Minibinder variants against a Bacteroidota VWFA domain-containing protein

The target is a VWFA domain-containing protein from Bacteroidota, modelled with this sequence: MSNSNSKQWSSATPGYIIFLVDQSGSMAEKYAENKNKAEFTSLVINRTINELVNTNSDGEKVKDRVFVSIIGYGGKGGNSVDDVRSDYLSSFADNPLRIEKLKKKVSDGAGGLIEIDEEMPIFIEPLANGLTPMGDALSFAKQLIEGWLQKKPENPAPVIINVSDGMPYSGNNGNELNKALTVAKEIMAFQTTDGNPLIFNAHIGNGVPESMFEDSEAALYDDHAKFLFSISSSIPAAYKAAAGKHGLSVKENSRGFVSNAKPETLIQFINFGSSGGSDRIA

The starting minibinder, the first reference, is: GRRRTFRISPTFDFRKEEDDFVRFLRDFFAGDFFARKYKFIIVDPDGREFFGEFDLDTLEFRYRRLN

A model of the two together, with the target as the first chain:
């Protein structure tokens, strides 16, 4: 049996999650819950990191079993790649940008009210500006993976979770699609002692049609879905079990991508991709 | 991490009516796609604070007094 993507994520050998986040101008389009795509994506990533912190807390300390990079592309420079934040979980927990507070009142079923106070740490801000230099973002992620594994050669294979609403595009240079294809294949072919790094791709779309975890390119007629297929890893065994826990069905040869994700599917997909696989973060 | 506090009204005693409170937690957390297990603070009308844990899959609820 393959030993691919089977190593434990621990404080001694932490896992590495790289979020690649499309911050292009089209991300300003409305999406869900009175939020645009950028705002909803930031909400999902903030909540995902907070849940990673919570599940790696023993009540007194946050265990640094996961290192997280958040890389924006487009956005701040309009056509650039930005290392928004890279930290261990304990650093995220200790240093949110701010804590938003939310109050609710709901019926208790007995004539009274239950008041709910929620604190939501915010780690990143939404941004929607400029172009979609996805190939450059993947190149930067490749450099991050190489540097990480040079220092930590026995650590679990890193995982990239790429969230975007469009095809690679950097204006008139014409090469961004080919760069994304080439670099993604290089990342997925990179050899570690835990198999290959993984790339999981979520496309934020208008939901017509949503396609998830396809196992055959020949069944796809949408050029964008074919692109996602070609830059997505096969789902390893540990992640197949994790998908089931998140209410997602996978096939034997499914690739880790979703095209035209609805909001609920985007949440489920990102939770799946950041899970480390079933029972592996401990 | 994310902090959530439930402040109980004087008309409801979650310890005496635990089954009703579990039903409330189930309904409140239904549709939350981010987690299946929850930790939170409960404050009763007398100001007592409790640490609560709830599992949405098994409907198990546990709590302990903090003050």
């Amino acid at each position: 049996m393959s030993n691919s993507n089977s190593k434990q994520w621990s404080s001694a050998t932490p896992g590495y999650i790289i979020f690649l986040v499309d911050q292009s101008g089209s991300m300003a389009e409305k999406y869900a819950e009175n939020k645009n795509k950028a705002e909803f994506t930031s909400l999902v990533i903030n909540r995902t990191i907070n849940e990673l912190v919570n599940t790696n807390s023993d009540g007194e300390k946050v265990k640094d079993r996961v290192f997280v990079s958040i890389i924006g592309y487009g956005g701040k420079g309009g056509n650039s790649v930005d290392d928004v934040r890279s930290d261990y979980l304990s650093s995220f927990a200790d240093n949110p940008l701010r804590i938003e507070k939310l109050k609710k009142k709901v019926s208790d079923g007995a004539g009274g009210l239950i008041e709910i106070d929620e604190e939501m740490p915010i780690f990143i801000e939404p941004l929607a500006n400029g172009l979609t230099p996805m190939g450059d973002a993947l190149s930067f992620a490749k450099q991050l993976i190489e540097g990480w594994l040079q220092k930590k050669p026995e650590n679990p294979a890193p995982v990239i979770i790429n969230v975007s609403d469009g095809m690679p595009y950097s204006g008139n240079n014409g090469n961004e699609l080919n760069k994304a294809l080439t670099v993604a294949k290089e990342i997925m072919a990179f050899q570690t002692t835990d198999g290959n790094p993984l790339i999981f791709n979520a496309h934020i779309g208008n939901g017509v049609p949503e396609s998830m975890f396809e196992d055959s390119e020949a069944a796809l007629y949408d050029d964008h879905a074919k692109f996602l297929f070609s830059i997505s890893s096969s789902i390893p065994a540990a992640y197949k079990a994790a998908a089931g826990k998140h209410g997602l069905s996978v096939k034997e040869n499914s690739r880790g991508f979703v095209s035209n994700a609805k909001p609920e599917t985007l949440i489920q997909f990102i939770n799946f991709g950041s899970s480390g696989g079933s029972d592996r973060i401990a | 991490g994310r902090r959530r506090t439930f402040r109980i009204s004087p008309t409801f005693d979650f310890r005496k009516e635990e089954d009703d409170f579990v039903r409330f937690l189930r309904d409140f957390f239904a549709g939350d796609f981010f987690a299946r297990k929850y930790k939170f603070i409960i404050v009763d009308p007398d100001g007592r604070e409790f640490f609560g844990e709830f599992d949405l899959d098994t409907l198990e609820f546990r709590y302990r007094r903090l003050n």

All structures and outcomes here are computed predictions, and none has been tested by experiment.

Trial 1 is R4F. Binder R4, in the first strand, lies against target E118 and forms a salt bridge with it. The variant shows greatly improved predicted binding and becomes the reference. F4 still rests on E118, while binder R2 adds contact with target N50 and binder F24 with target I116. The salt bridge appears dispensable, and the ring may cover the aliphatic part of the glutamate better or favor the strand conformation.

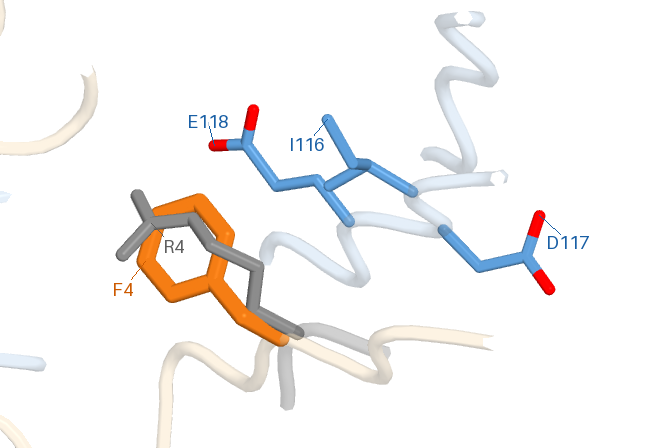
R4F beside target I116, D117 and E118, with the old side chain gray, the new one orange and target residues blue. Only one of the repeated predictions is pictured each time, with dashes for its possible hydrogen bonds; a bond that most other predictions lack is treated as absent in the text.

Trial 2 is R2K. Binder R2, in the N-terminal loop, forms a salt bridge with target E118, touches R47, N50 and M120, and makes backbone hydrogen bonds to N50 and N54. With this replacement, the binder is expected to bind far less strongly, so the reference stays. K2 only grazes target E119, and binder R3 takes over the contacts with E118 and M120. Positive charge alone seems insufficient at a site that may need arginine's broad guanidinium group.

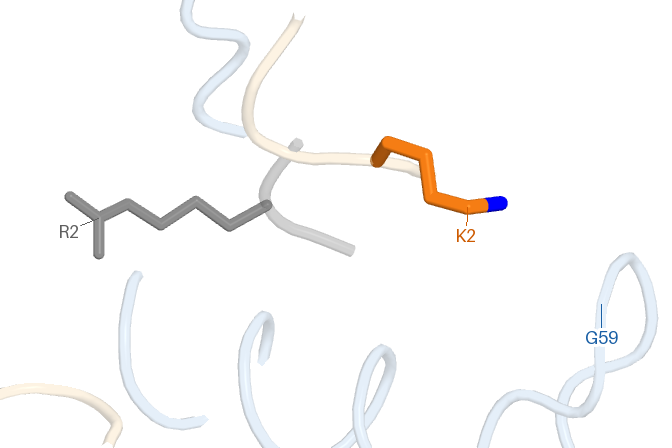
R2K near target G59, with the old binder laid onto the new pose.

Trial 3 is F6H. Binder F6, in the first strand, sits against target I114 and I116. F6H probably impairs binding severely, and it is not kept. The pose shifts, H6 lies on target E118, and binder R2 loses its packing against target R47 and N50. The smaller, more polar ring is likely a poor partner for the two isoleucines.

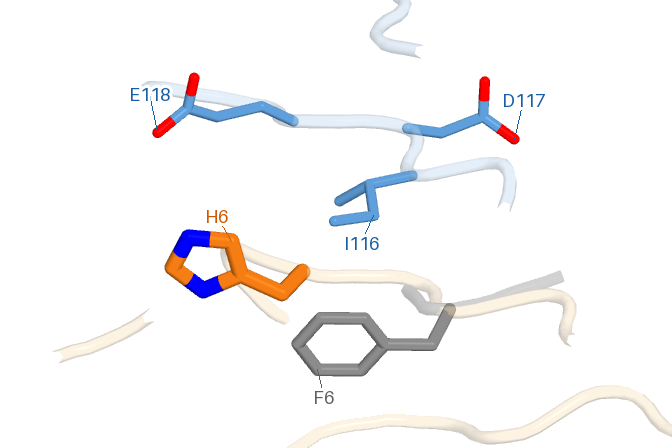
F6H with target I116, D117 and E118, the old binder overlaid on the new pose.

Trial 4 is F34E. Binder F34, in a loop, nestles against V44, R47 and I267 on the target's helices. The variant shows reduced predicted binding and is set aside. E34 instead touches target E51 and N271, with a backbone hydrogen bond to E51 and a hydrogen bond to H246. These polar contacts apparently do not make up for the lost hydrophobic packing.

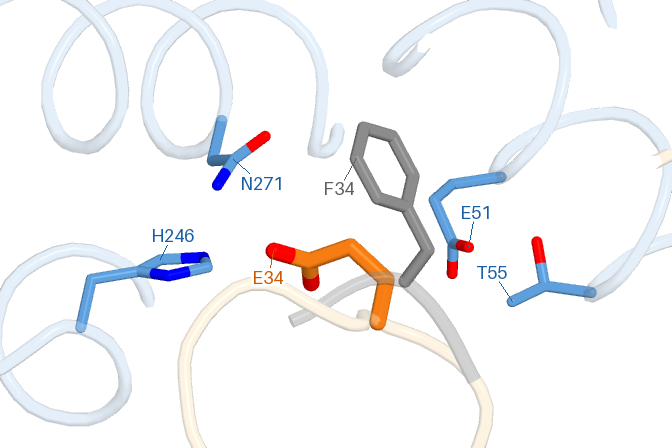
F34E with target E51, T55, H246 and N271, the old binder overlaid on the new pose.

Trial 5 is I8L/F12L. Binder I8, in the first strand, touches target I114, and binder F12, in the following loop, touches target D108. With both replacements, the binder is expected to bind more strongly, and this variant becomes the reference. The leucines keep the same partners. Binder S9 trades its hydrogen bond to target D108 for one to the L113 backbone, while binder R7 and T11 gain packing against target E115 and G112. The segment may fit more closely, though neither replacement can be credited alone.

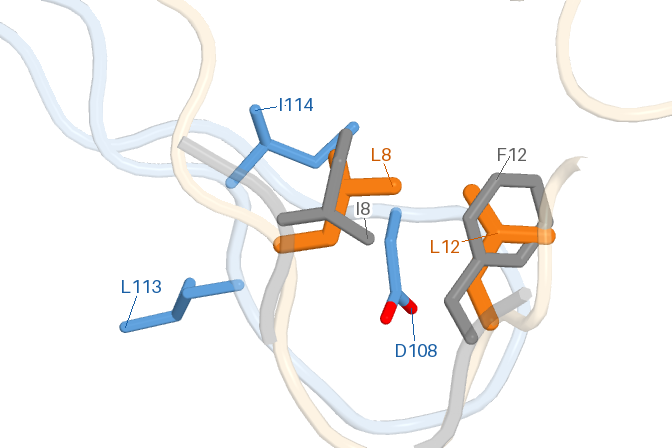
I8L/F12L beside target D108, L113 and I114.

Trial 6 is D32I. Binder D32, in a loop, forms a salt bridge with target R47. D32I probably weakens binding greatly, so the reference stands. I32 finds no stable partner, and binder R2 loses its contacts with target R47 and N54. The aspartate may offset the positive charge of R47, allowing the binder's arginine to sit beside it.

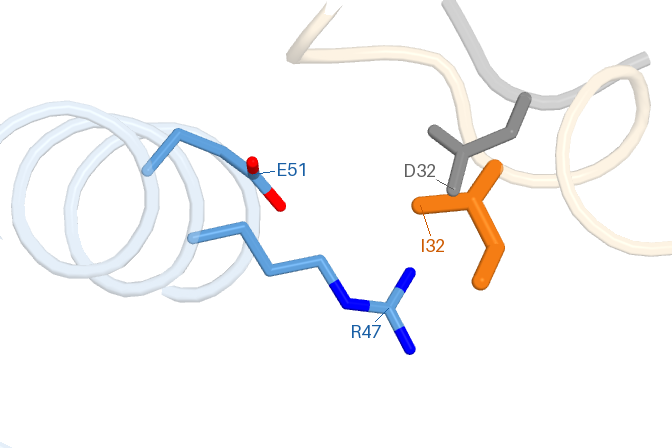
D32I beside target R47 and E51.

Trial 7 is R2Y/F28E. Binder R2 contacts target R47, N54, E118 and M120, and binder F28, in the first helix, leans on target I116. The variant shows weaker modelled binding and is dropped. Y2 only brushes target E119, while E28 stays against I116 and adds a salt bridge with target K104. Losing the arginine is a plausible cause, given R2K, but the two effects cannot be separated.

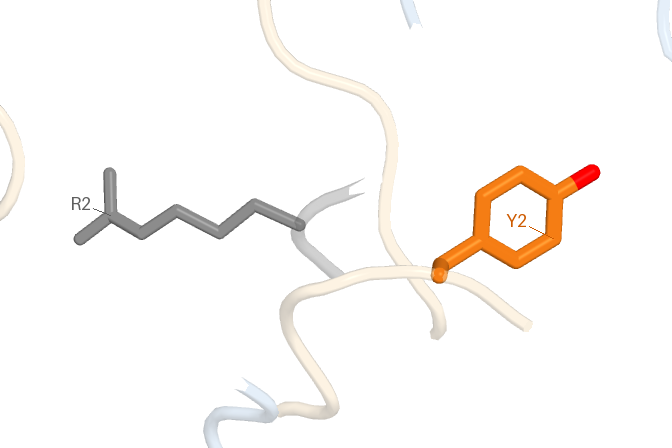
R2Y, with the old binder laid onto the new pose and no target residue near enough to draw.

Trial 8 is F6R, replacing the binder ring that covers target I114 and I116. Edited this way, the binder is predicted to bind less strongly, and F6 stays. The pose shifts, with R6 forming a salt bridge to target E118 close to the like charge of target R47. As with histidine, a polar side chain leaves the isoleucines, suggesting that hydrophobic contact here holds the strand in register.

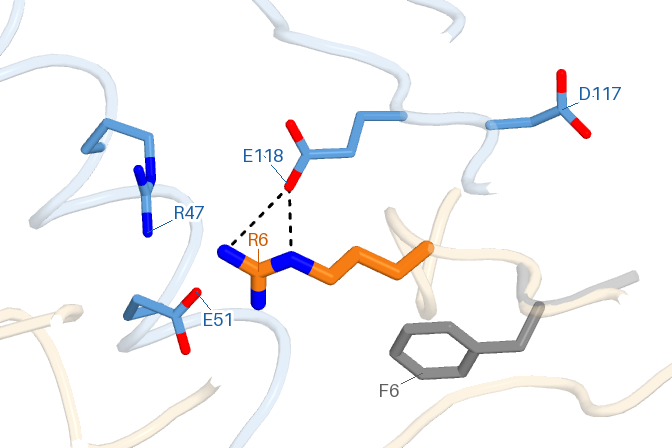
F6R with target R47, E51, D117 and E118, the old binder overlaid on the new pose.

Trial 9 is K39I. Binder K39, in the second strand, donates a hydrogen bond to the backbone of target S57. K39I probably makes little difference to binding, and the reference is unchanged. I39 rests against target N54 instead. Either the hydrogen bond contributes little or the new packing roughly compensates for it.

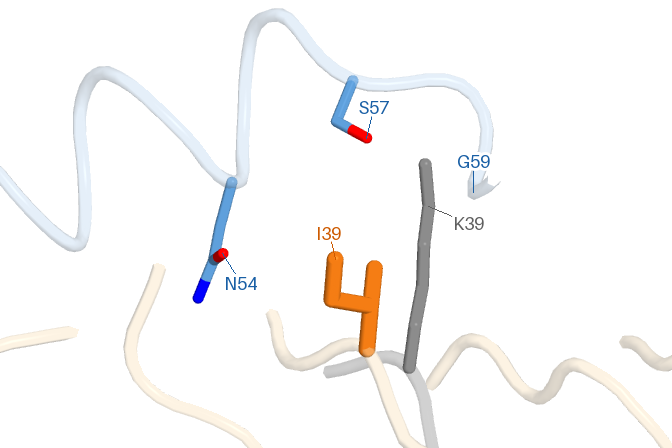
K39I beside target N54, S57 and G59.

Trial 10 is F34K, at the binder loop position that meets target V44, R47 and I267. The variant shows sharply reduced predicted binding and is not carried forward. K34 only skims target Q268 and N271. The salt bridge from binder D32 to target R47 also goes, as does binder R2's hold on R47 and N54. Both charged replacements give up the ring's packing, and lysine may cost more because R47 repels it.

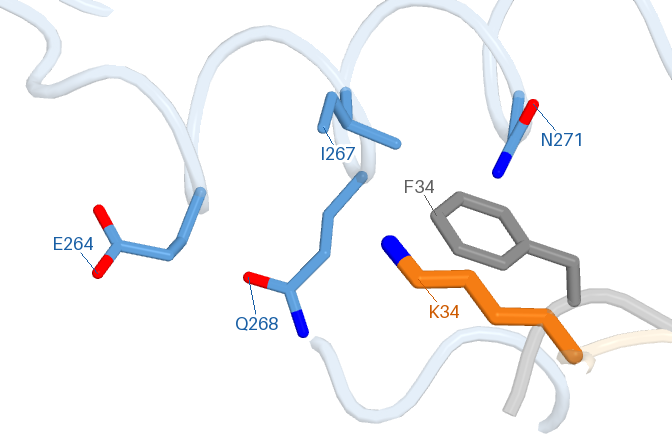
F34K with target E264, I267, Q268 and N271, the old binder overlaid on the new pose.

Trial 11 is G1T. The binder's N-terminal G1 has only faint contact with target N50, V53, N54, E119 and P121. With threonine there, the binder is expected to bind less strongly, so glycine stays. T1 has the same faint contacts, but backbone hydrogen bonds from binder R2 to target N54 and from binder S9 to target L113 are lost, although S9 regains target D108. Glycine's small size or flexibility may help its neighbor settle into place.

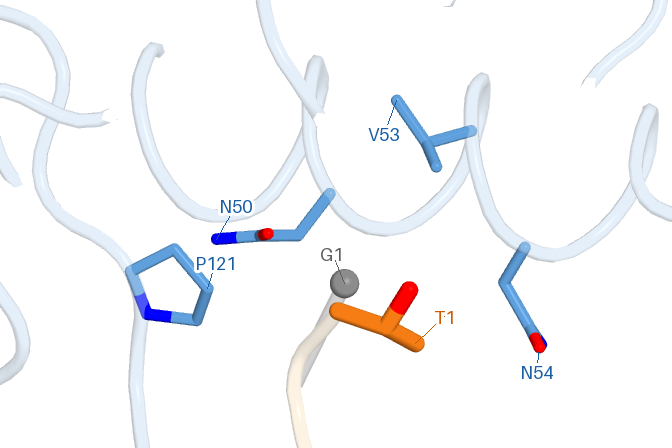
G1T beside target N50, V53, N54 and P121.

Trial 12 is R2E/T5W. Binder R2 engages target R47, N54, E118 and M120, while binder T5, in the first strand, pairs backbone to backbone with target D117. R2E/T5W probably impairs binding and is not kept. W5 preserves the pairing, but E2 hardly reaches target E119, and binder R3 moves onto E118. This resembles the other position 2 variants and points to the lost arginine, though a contribution from tryptophan cannot be excluded.

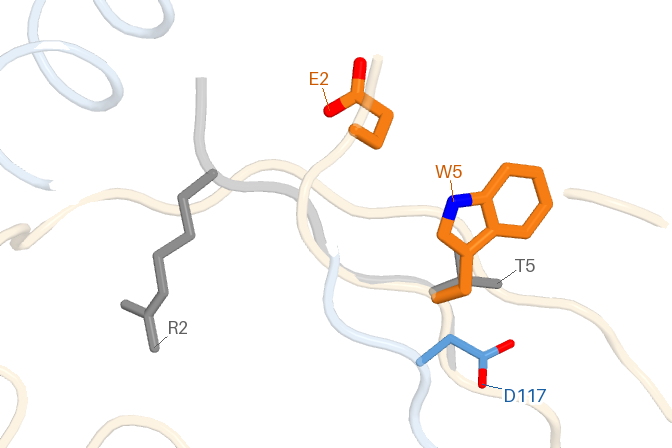
R2E/T5W with target D117, the old binder overlaid on the new pose.

Trial 13 is F33P. Binder F33, in a loop, touches target E264 and I267 and makes a backbone hydrogen bond to N271. The variant shows improved predicted binding and becomes the reference. P33 keeps the I267 and N271 contacts but not E264, and binder S9 recovers its hydrogen bond to target D108. The local contacts do not explain the gain, though proline may stiffen the loop that carries binder D32 and F34.

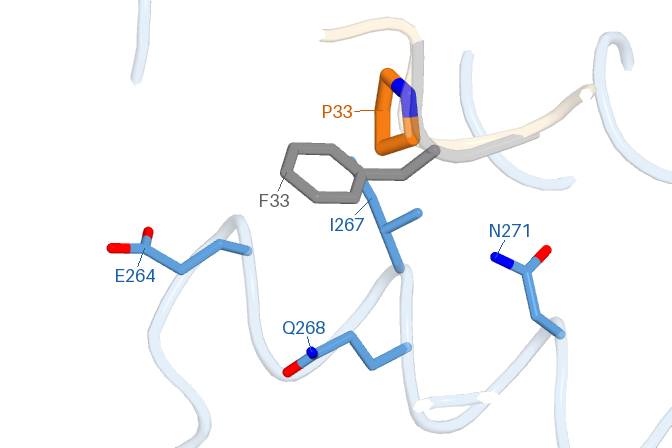
F33P beside target E264, I267, Q268 and N271.

Trial 14 is R3K. Binder R3, in the first strand, holds target E119 through both backbone pairing and a salt bridge. With lysine there, the binder is predicted to bind about as strongly, and the reference stays. K3 keeps the pairing without the salt bridge, and binder S9 loses its bond to target D108. The backbone seems to matter more here than the ion pair.

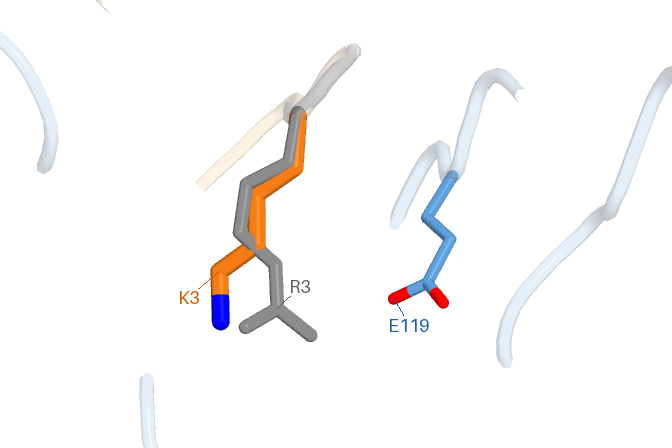
R3K beside target E119.

Trial 15 is R2D. Binder R2 lies against target R47 and M120, with a salt bridge to E118 and a backbone hydrogen bond to N54. R2D probably weakens binding and is set aside. D2 makes only glancing contact with target E119, binder R3 turns to E118, and binder A35 leaves target E51. Since lysine also vacates this site, the likely cause is the loss of arginine's reach and shape, beyond any effect of reversing the charge.

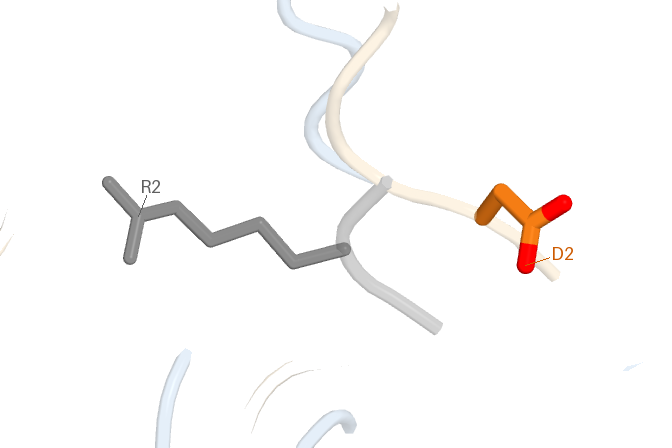
R2D, with the old binder laid onto the new pose and no target residue near enough to draw.

The best design overall is R4F/I8L/F12L/F33P, from trial 13. It is predicted to bind far better than the start, and its interface is modelled with confidence.

Its sequence is: GRRFTFRLSPTLDFRKEEDDFVRFLRDFFAGDPFARKYKFIIVDPDGREFFGEFDLDTLEFRYRRLN

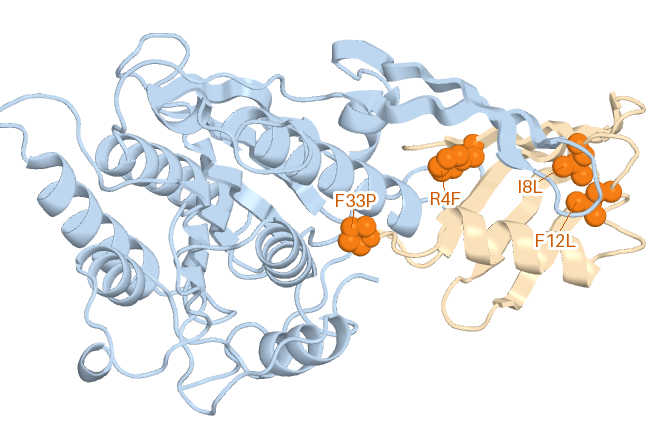
The whole final complex, with the target pale blue, the binder pale orange and the R4F/I8L/F12L/F33P side chains as orange spheres.

The predictions favor a binder whose first strand pairs with the target's strand, joining the backbones of binder positions 3, 5 and 7 to target E119, D117 and E115. The alternating side chains are best hydrophobic: binder F4 over target E118, F6 over I114 and I116, and L8 over I114. Binder F24 and F28 help cover the same isoleucines. Leucines at binder positions 8 and 12 are favored as a pair, with S9 and T11 supplying hydrogen bonds around target D108 to L113.

At the target's helices, the predictions favor a cluster around R47. It consists of an arginine at binder position 2 that also reaches target E118, an aspartate at 32 for the salt bridge, and a phenylalanine at 34 against target V44 and I267. Glycine is preferred to threonine at binder position 1, and proline to phenylalanine at 33. Lysine at 3 and isoleucine at 39 are tolerated.

The changes to avoid in the binder are replacing R2, even with lysine, putting polar or charged residues at 6 or 34, and exchanging the acid at 32 for a hydrophobic side chain. In these models, a new salt bridge or hydrogen bond does not repay the loss of the aromatic anchor at 6 or 34.